A binder for this YdhG-like domain-containing protein from Actinomycetes faces a mixed surface. Exposed aromatic and nonpolar side chains lie among charged ones, so it must cover the greasy patches without leaving buried polar groups unpaired.

Target sequence: MGTVDDYLQGLDAADRAAIARVYEIAREVVPEAEQGLGYGMPALVHRGKPLISVKRTQKHIGVYPFSPEAVSAVADAVGRVPATGLDKGTVRFQPEHPLPADVVRALVTARRSQIEG

Starting nanobody: QVQLVESGGGMVQPGGSLRLSCAASGFTFDSLIESWVRRAPGKGPEWVSYILVEEDDTDYADSVKGRFTISRDNAKNTLYLQMNSLKPEDTALYYCARMDLVSPLRSKLIWGQGTQVTVSS

The two are predicted to dock like this:
Amino acid sequence: MGTVDDYLQGLDAADRAAIARVYEIAREVVPEAEQGLGYGMPALVHRGKPLISVKRTQKHIGVYPFSPEAVSAVADAVGRVPATGLDKGTVRFQPEHPLPADVVRALVTARRSQIEG
Amino acid sequence: QVQLVESGGGMVQPGGSLRLSCAASGFTFDSLIESWVRRAPGKGPEWVSYILVEEDDTDYADSVKGRFTISRDNAKNTLYLQMNSLKPEDTALYYCARMDLVSPLRSKLIWGQGTQVTVSS
């Protein structure tokens, strides 16, 4: 059982579905990603570096690509999604207003490119 | 260049308490996530706790849940670890680590030199 799988099992149904969806899309972009830790958070790991972590916080679900540049790359598209937000290293959303799949793919692709160099 | 400086370690009896601090020296940078990691004698690194700085969201290794509390002082950009009910198995060199939000250091884990915690009778 991996770190992400363990984390998902502890969530309520709505959060689990919303977070699992983001991880499923991320694995489509980086099929070789393994489960691990990013600074102690459950995360997908690519080539020994954290790729993405997705976590329920008190107010929202946070998406952490470990890259302010990757977040900047999707800022316009995120701004069009209801009840979303972003910060230098974070994209925030609610389960009721999931991020579009192409936004998630763009985010993960940007981080993958940084890792691969 | 940012350097992290841990302090607050020492020798304490079982059941005792210590408060560790981690301060940044040099230029102050925003961080996304800050963590405590420990290395017991002859063992590899163990993630102890983390805080998502902007969310004020925390988690702990099972071995320390209920005994340790991570926190920060945002004005001082300083990370803390309050350690209560210390046990001999908590004996380790404790490091802080930060994810820097400044682009040139992306994905690089920044570590301090560590502060020693020794729990013995």

All structures here are computed, and every verdict on binding comes from a prediction rather than a measurement. Numbering runs sequentially along each chain, and residues belong to the binder unless assigned to the target. Each step mutates the incumbent, the best design so far.

The first step changes E to D at position 55 in CDR2 and R to G at position 106 in CDR3. E55 touches target T57, hydrogen-bonds to target H60 and pairs with target R92, while R106 has no steady partner. Do these mutations undermine what the incumbent does well?

No, the variant is predicted to keep pace, and the start remains the incumbent. D55 retains target T57 and H60 but loses the salt bridge, and G106 only grazes the surface. That bridge may be dispensable.

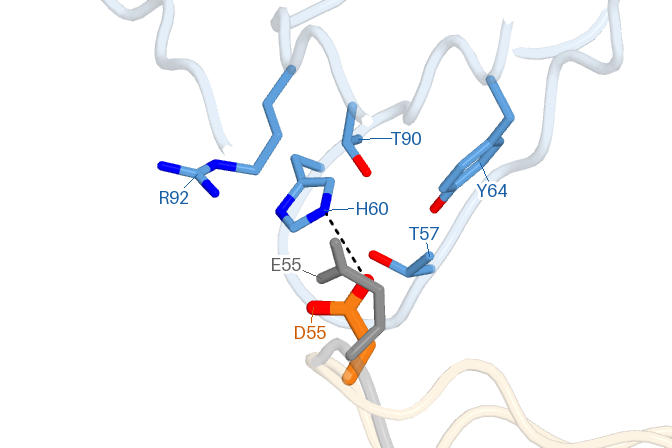
E to D at position 55, with the old side chain gray, the new one orange and target T57, H60, Y64, T90 and R92 blue. Each close-up shows one of several predicted models, with close polar atoms joined by dashes; only those that persist from model to model count as bonds in the text.

In CDR3, L101 rests on target P68 and S107 hydrogen-bonds to target R111. How do L to F at position 101 and S to T at position 107 alter recognition?

Predicted recognition improves, and both mutations are kept. F101 spans target P68, K88 and G89, while T107 trades the hydrogen bond for contact with target P68. The broad ring plausibly fills more space, though either mutation could be responsible.

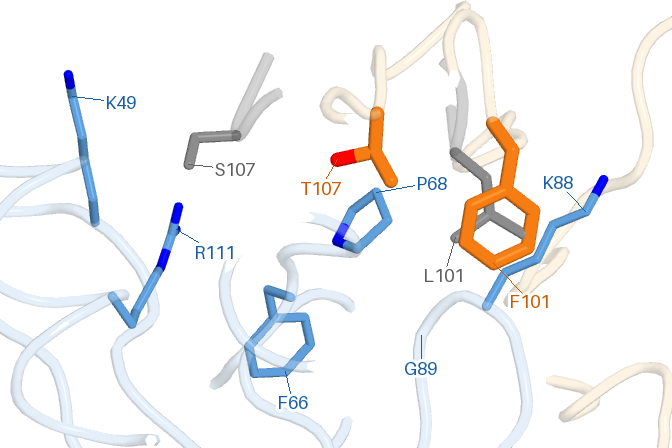
L to F at position 101 and S to T at position 107, with target P68, K88, G89 and R111.

E55 lies against target T57 and bonds with target H60, Y64 and R92. What is the impact of E to W at position 55 on binding strength?

Predicted strength decreases sharply, so E55 stays. W55 touches more residues and hydrogen-bonds to target D87, but forfeits the glutamate's hydrogen bonds and salt bridge. Bulk seems a poor substitute in this polar corner.

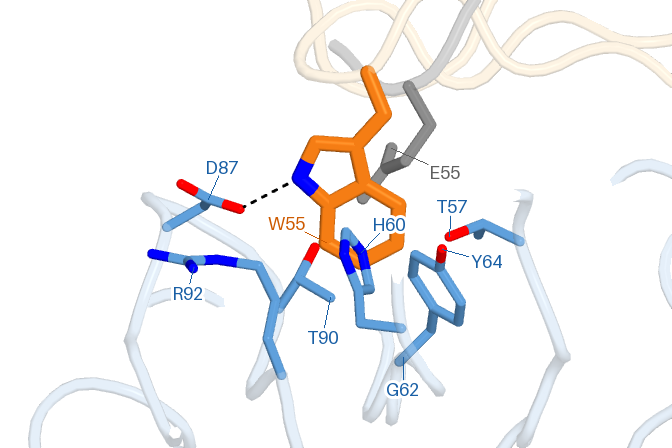
E to W at position 55, with target H60, Y64, D87 and R92.

L109 in CDR3 leans on target Y39. Does L to F at position 109 undermine the incumbent's fit?

No, it is predicted to build on it, and is carried forward. F109 meets the same tyrosine, and M99 gains contact with target F66. Contact between two rings may give a snugger fit.

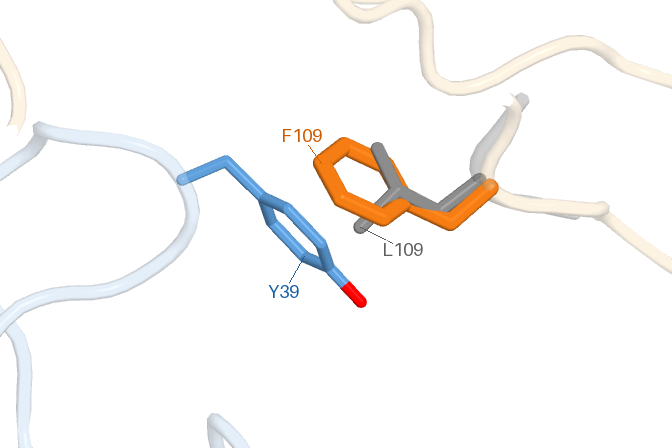
L to F at position 109, with target Y39.

E55 bonds with target H60, Y64 and R92, and F101 covers target P68, K88 and G89. How do E to D at position 55 and F to S at position 101 alter recognition?

Modelled recognition worsens greatly, and the incumbent stands. D55 keeps those polar partners, but S101 merely brushes target P68 and K88. Since D55 is tolerated in the first step, the missing ring is the likelier cause.

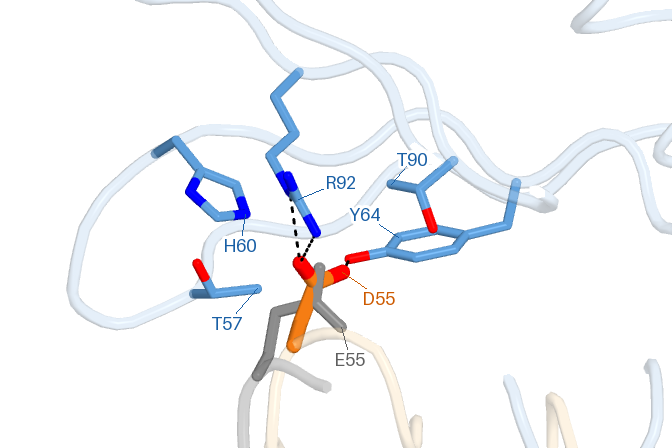
E to D at position 55, with target T57, H60, Y64 and R92.

S103 in CDR3 has no lasting contact with the target. What does S to N at position 103 do to binding strength?

Computed strength falls steeply, and the mutation is dropped. N103 finds no partner either, and I33 gains contact with target F66. The contacts do not explain this loss.

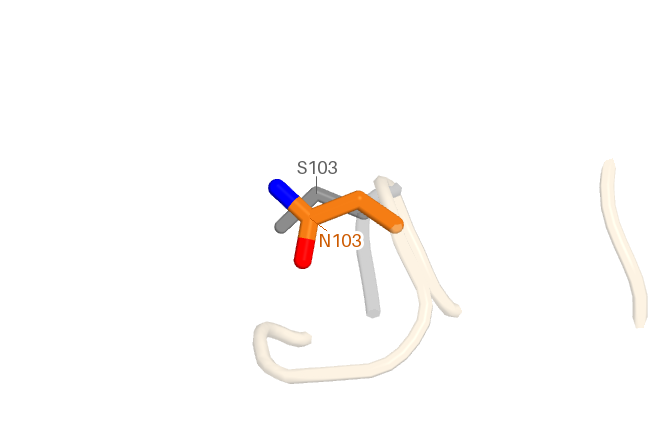
S to N at position 103, with no target residue near enough to draw.

In CDR2, D57 forms a salt bridge with target K55 and touches target T57, while T58 skims that same lysine. Do D to R at position 57 and T to R at position 58 undermine the interface?

Yes, they are predicted to undermine it severely, and neither is kept. The binder can no longer be placed reliably, so its contacts are unknown. Two added positive charges beside target K55 probably turn attraction into repulsion.

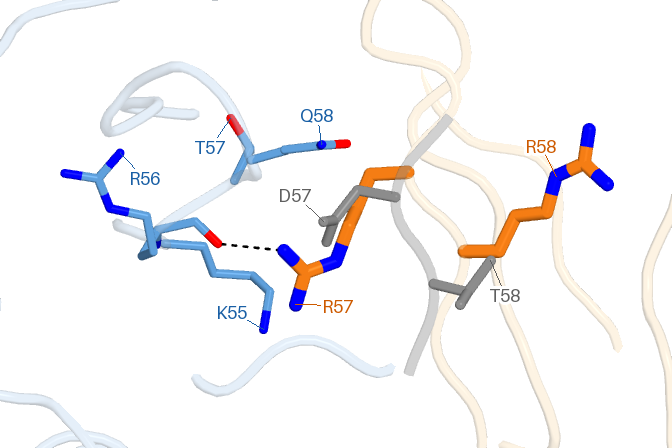
D to R at position 57 and T to R at position 58, with target K55, R56, T57 and Q58.

In CDR3, M99 contacts target Y39 and F66, and T107 contacts target P68. How do M to L at position 99 and T to S at position 107 alter recognition?

Modelled recognition improves, giving a new incumbent. L99 keeps both aromatic partners, while S107 only skirts target F66 and P68. The less flexible leucine may settle more readily against the rings, but the two effects cannot be separated.

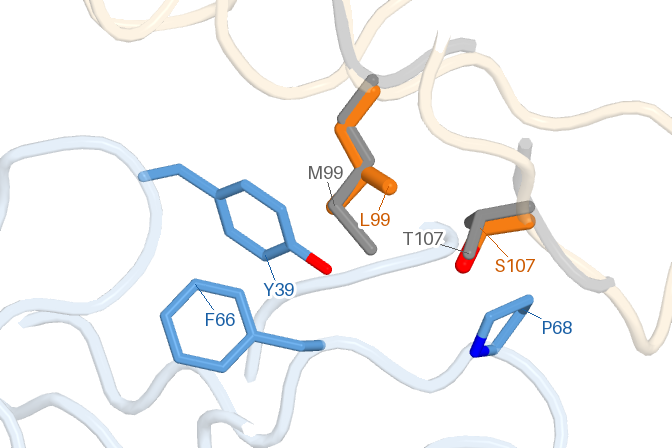
M to L at position 99 and T to S at position 107, with target Y39, F66 and P68.

This step combines D to E at position 30, E to V at position 54, S to A at position 107 and F to E at position 109. D30 in CDR1 pairs with target K88, E54 in CDR2 sits near target D87, S107 makes only glancing contact, and F109 meets target Y39. What is the impact on binding strength?

Predicted strength increases, and all four are kept. E30 preserves the salt bridge, V54 hardly reaches target D87, A107 sits on target P68, and E109 both touches and hydrogen-bonds to target Y39. Relief of repulsion between acids and the new hydrogen bond may each help, though neither is isolated.

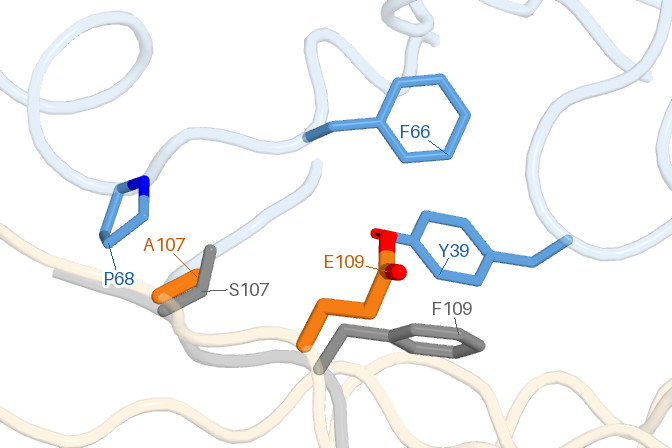
S to A at position 107 and F to E at position 109, with target Y39, F66 and P68.

S35 in CDR1 hydrogen-bonds to the backbone of target Y39, and V54 grazes target D87. Do S to L at position 35 and V to H at position 54 undermine the incumbent?

Yes, in the prediction they do, and both are discarded. L35 touches target Y39 without the hydrogen bond, framework W47 loses target L37 and Y39, and H54 stays peripheral. Leucine may crowd a spot suited to a small hydroxyl.

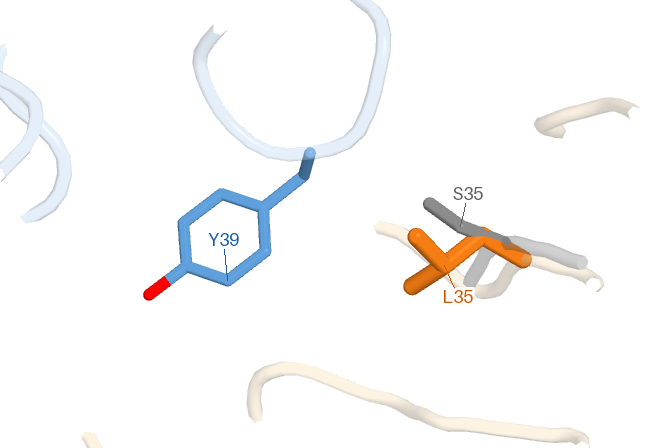
S to L at position 35, with target Y39.

In CDR2, L52 lies against target M41 and Y64, and D57 pairs with target K55. How do L to V at position 52 and D to Y at position 57 alter recognition?

Predicted recognition becomes far worse, so the incumbent holds. V52 keeps both partners, while Y57 replaces the salt bridge with a hydrogen bond and packing, and Y50 loses target K55. Both variants lacking D57 fare badly, suggesting that its charge matters, although each carries a second mutation.

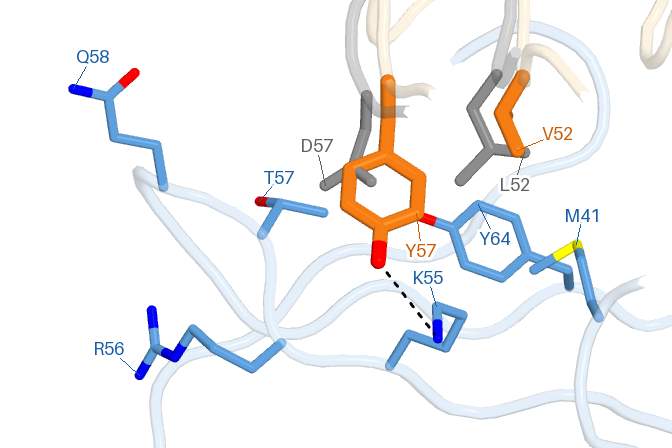
L to V at position 52 and D to Y at position 57, with target M41, K55, T57 and Y64.

F101 stretches across target P68, K88 and G89. What is the impact of F to K at position 101 on binding strength?

Modelled strength decreases greatly, and F101 stays. Of those partners, K101 retains only target P68. This lone mutation shows that the position matters, probably through the ring's coverage, and a positive charge near target K88 may add to the cost.

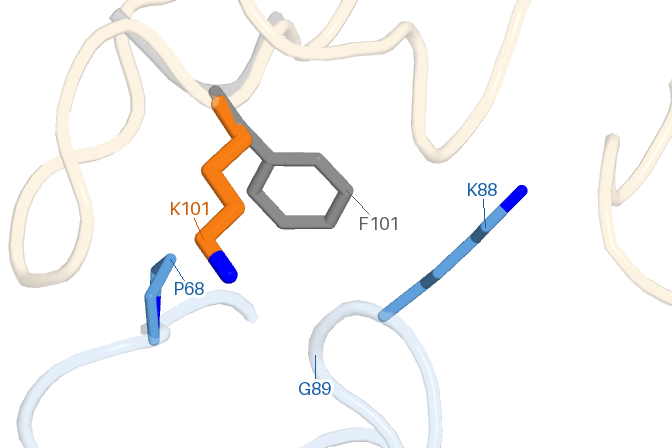
F to K at position 101, with target P68, K88 and G89.

S103 now lies just within reach of target P68. Does S to L at position 103 undermine the existing fit?

No, it is predicted to keep pace, and the incumbent is unchanged. L103 makes no steady contact. Since leucine is tolerated, size alone is unlikely to explain the asparagine result.

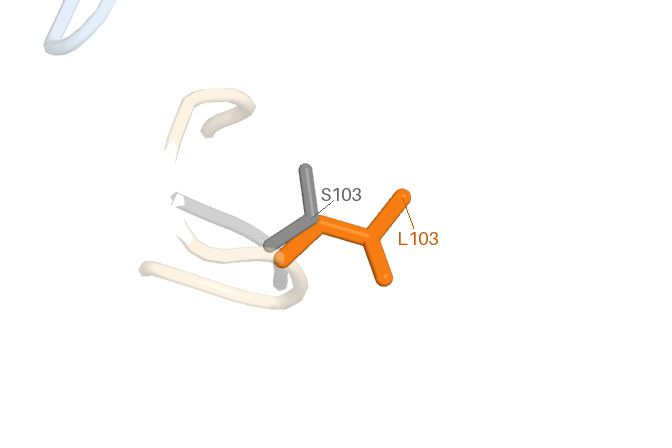
S to L at position 103, with no target residue close enough to show.

E55 touches target T57 and hydrogen-bonds to target Y64, while A107 rests on target P68. How do E to D at position 55 and A to F at position 107 alter recognition?

Computed recognition worsens, and neither is adopted. D55 bonds with target H60, Y64 and R92, and F107 covers target F66, S67 and P68. However, L32 loses target Y64 and G89, and Y50 loses target K55, so the large ring may shift the binder's seating.

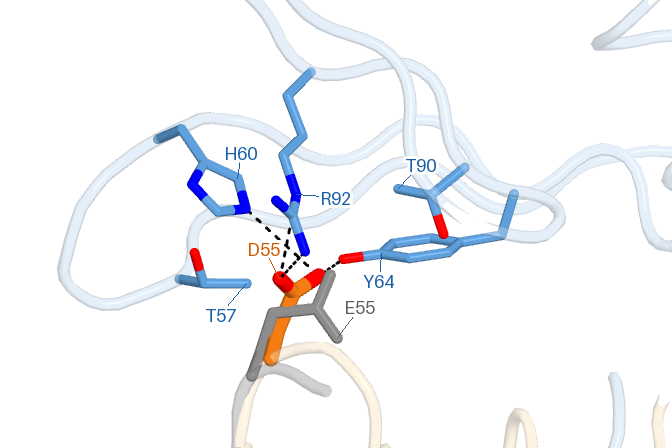
E to D at position 55, beside target T57, H60, Y64 and R92.

V54 brushes target D87, and F101 lies over target P68, K88 and G89. What do V to K at position 54 and F to E at position 101 do to binding strength?

Predicted strength drops sharply, and the incumbent remains. K54 forms no salt bridge with target D87, and E101 touches target P68 and K88 but misses G89. Loss of the ring is again the likeliest explanation.

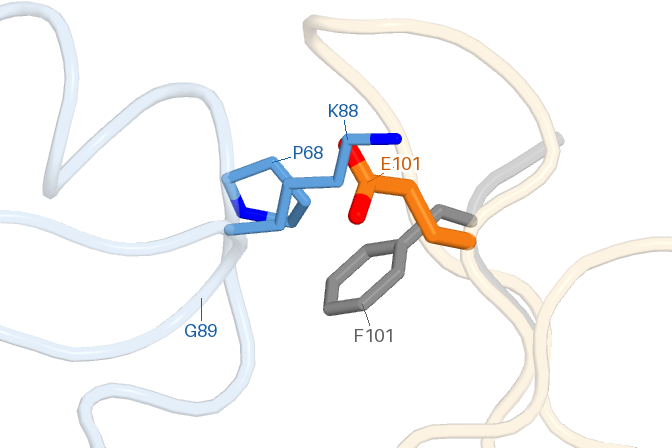
F to E at position 101, with target P68, K88 and G89.

P104 in CDR3 has only faint contact with target P68. Does P to A at position 104 undermine what the incumbent does well?

No, it keeps pace in the prediction, and is not carried forward. A104 only skims target P68, E69 and S72, consistent with a position at the margin of the interface.

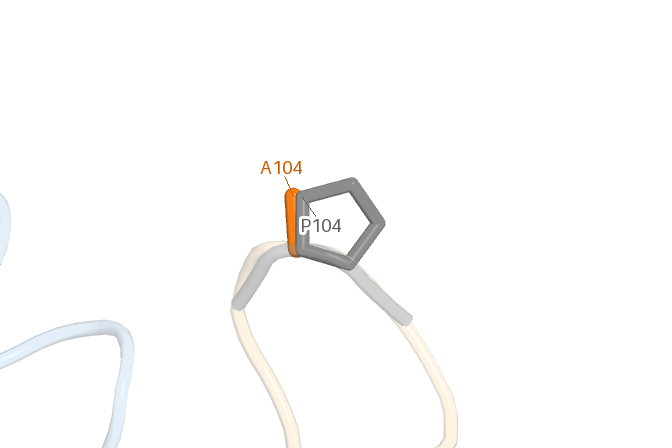
P to A at position 104, with no target residue near enough to draw.

The best design comes from the ninth step and is predicted to bind far better than the start, with a confidently modelled interface. It differs by E30, V54, L99, F101, A107 and E109.

Its sequence: QVQLVESGGGMVQPGGSLRLSCAASGFTFESLIESWVRRAPGKGPEWVSYILVVEDDTDYADSVKGRFTISRDNAKNTLYLQMNSLKPEDTALYYCARLDFVSPLRAKEIWGQGTQVTVSS

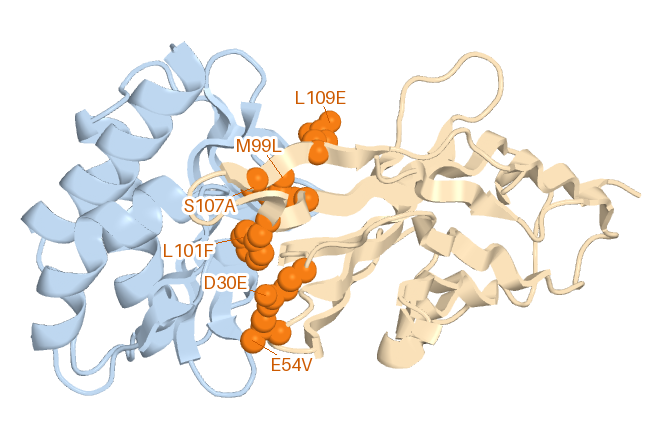
The final complex, with the target pale blue, the binder pale orange and side chains that differ from the start as orange spheres.

The predictions favor a binder that covers the nonpolar patches and matches the charges around them. The clearest preference is for phenylalanine at 101, over target P68, K88 and G89. Hydrophobic I33, W47, Y50, L52 and L99 share the patch formed by target Y39, M41 and F66, and L32 meets target Y64. Target Y39 also takes hydrogen bonds from a small S35 and from E109, though phenylalanine suits position 109 too. Acids are favored at 57, facing target K55, and at 55, near target H60, Y64 and R92, while another at 30 pairs with target K88.

The predictions argue against a small or charged residue at 101, tryptophan at 55 and, for unclear reasons, asparagine at 103. With less certainty, because the mutations come in groups, they also discourage bulk at 35 or 107, positive charge beside target K55 and an acid beside target D87.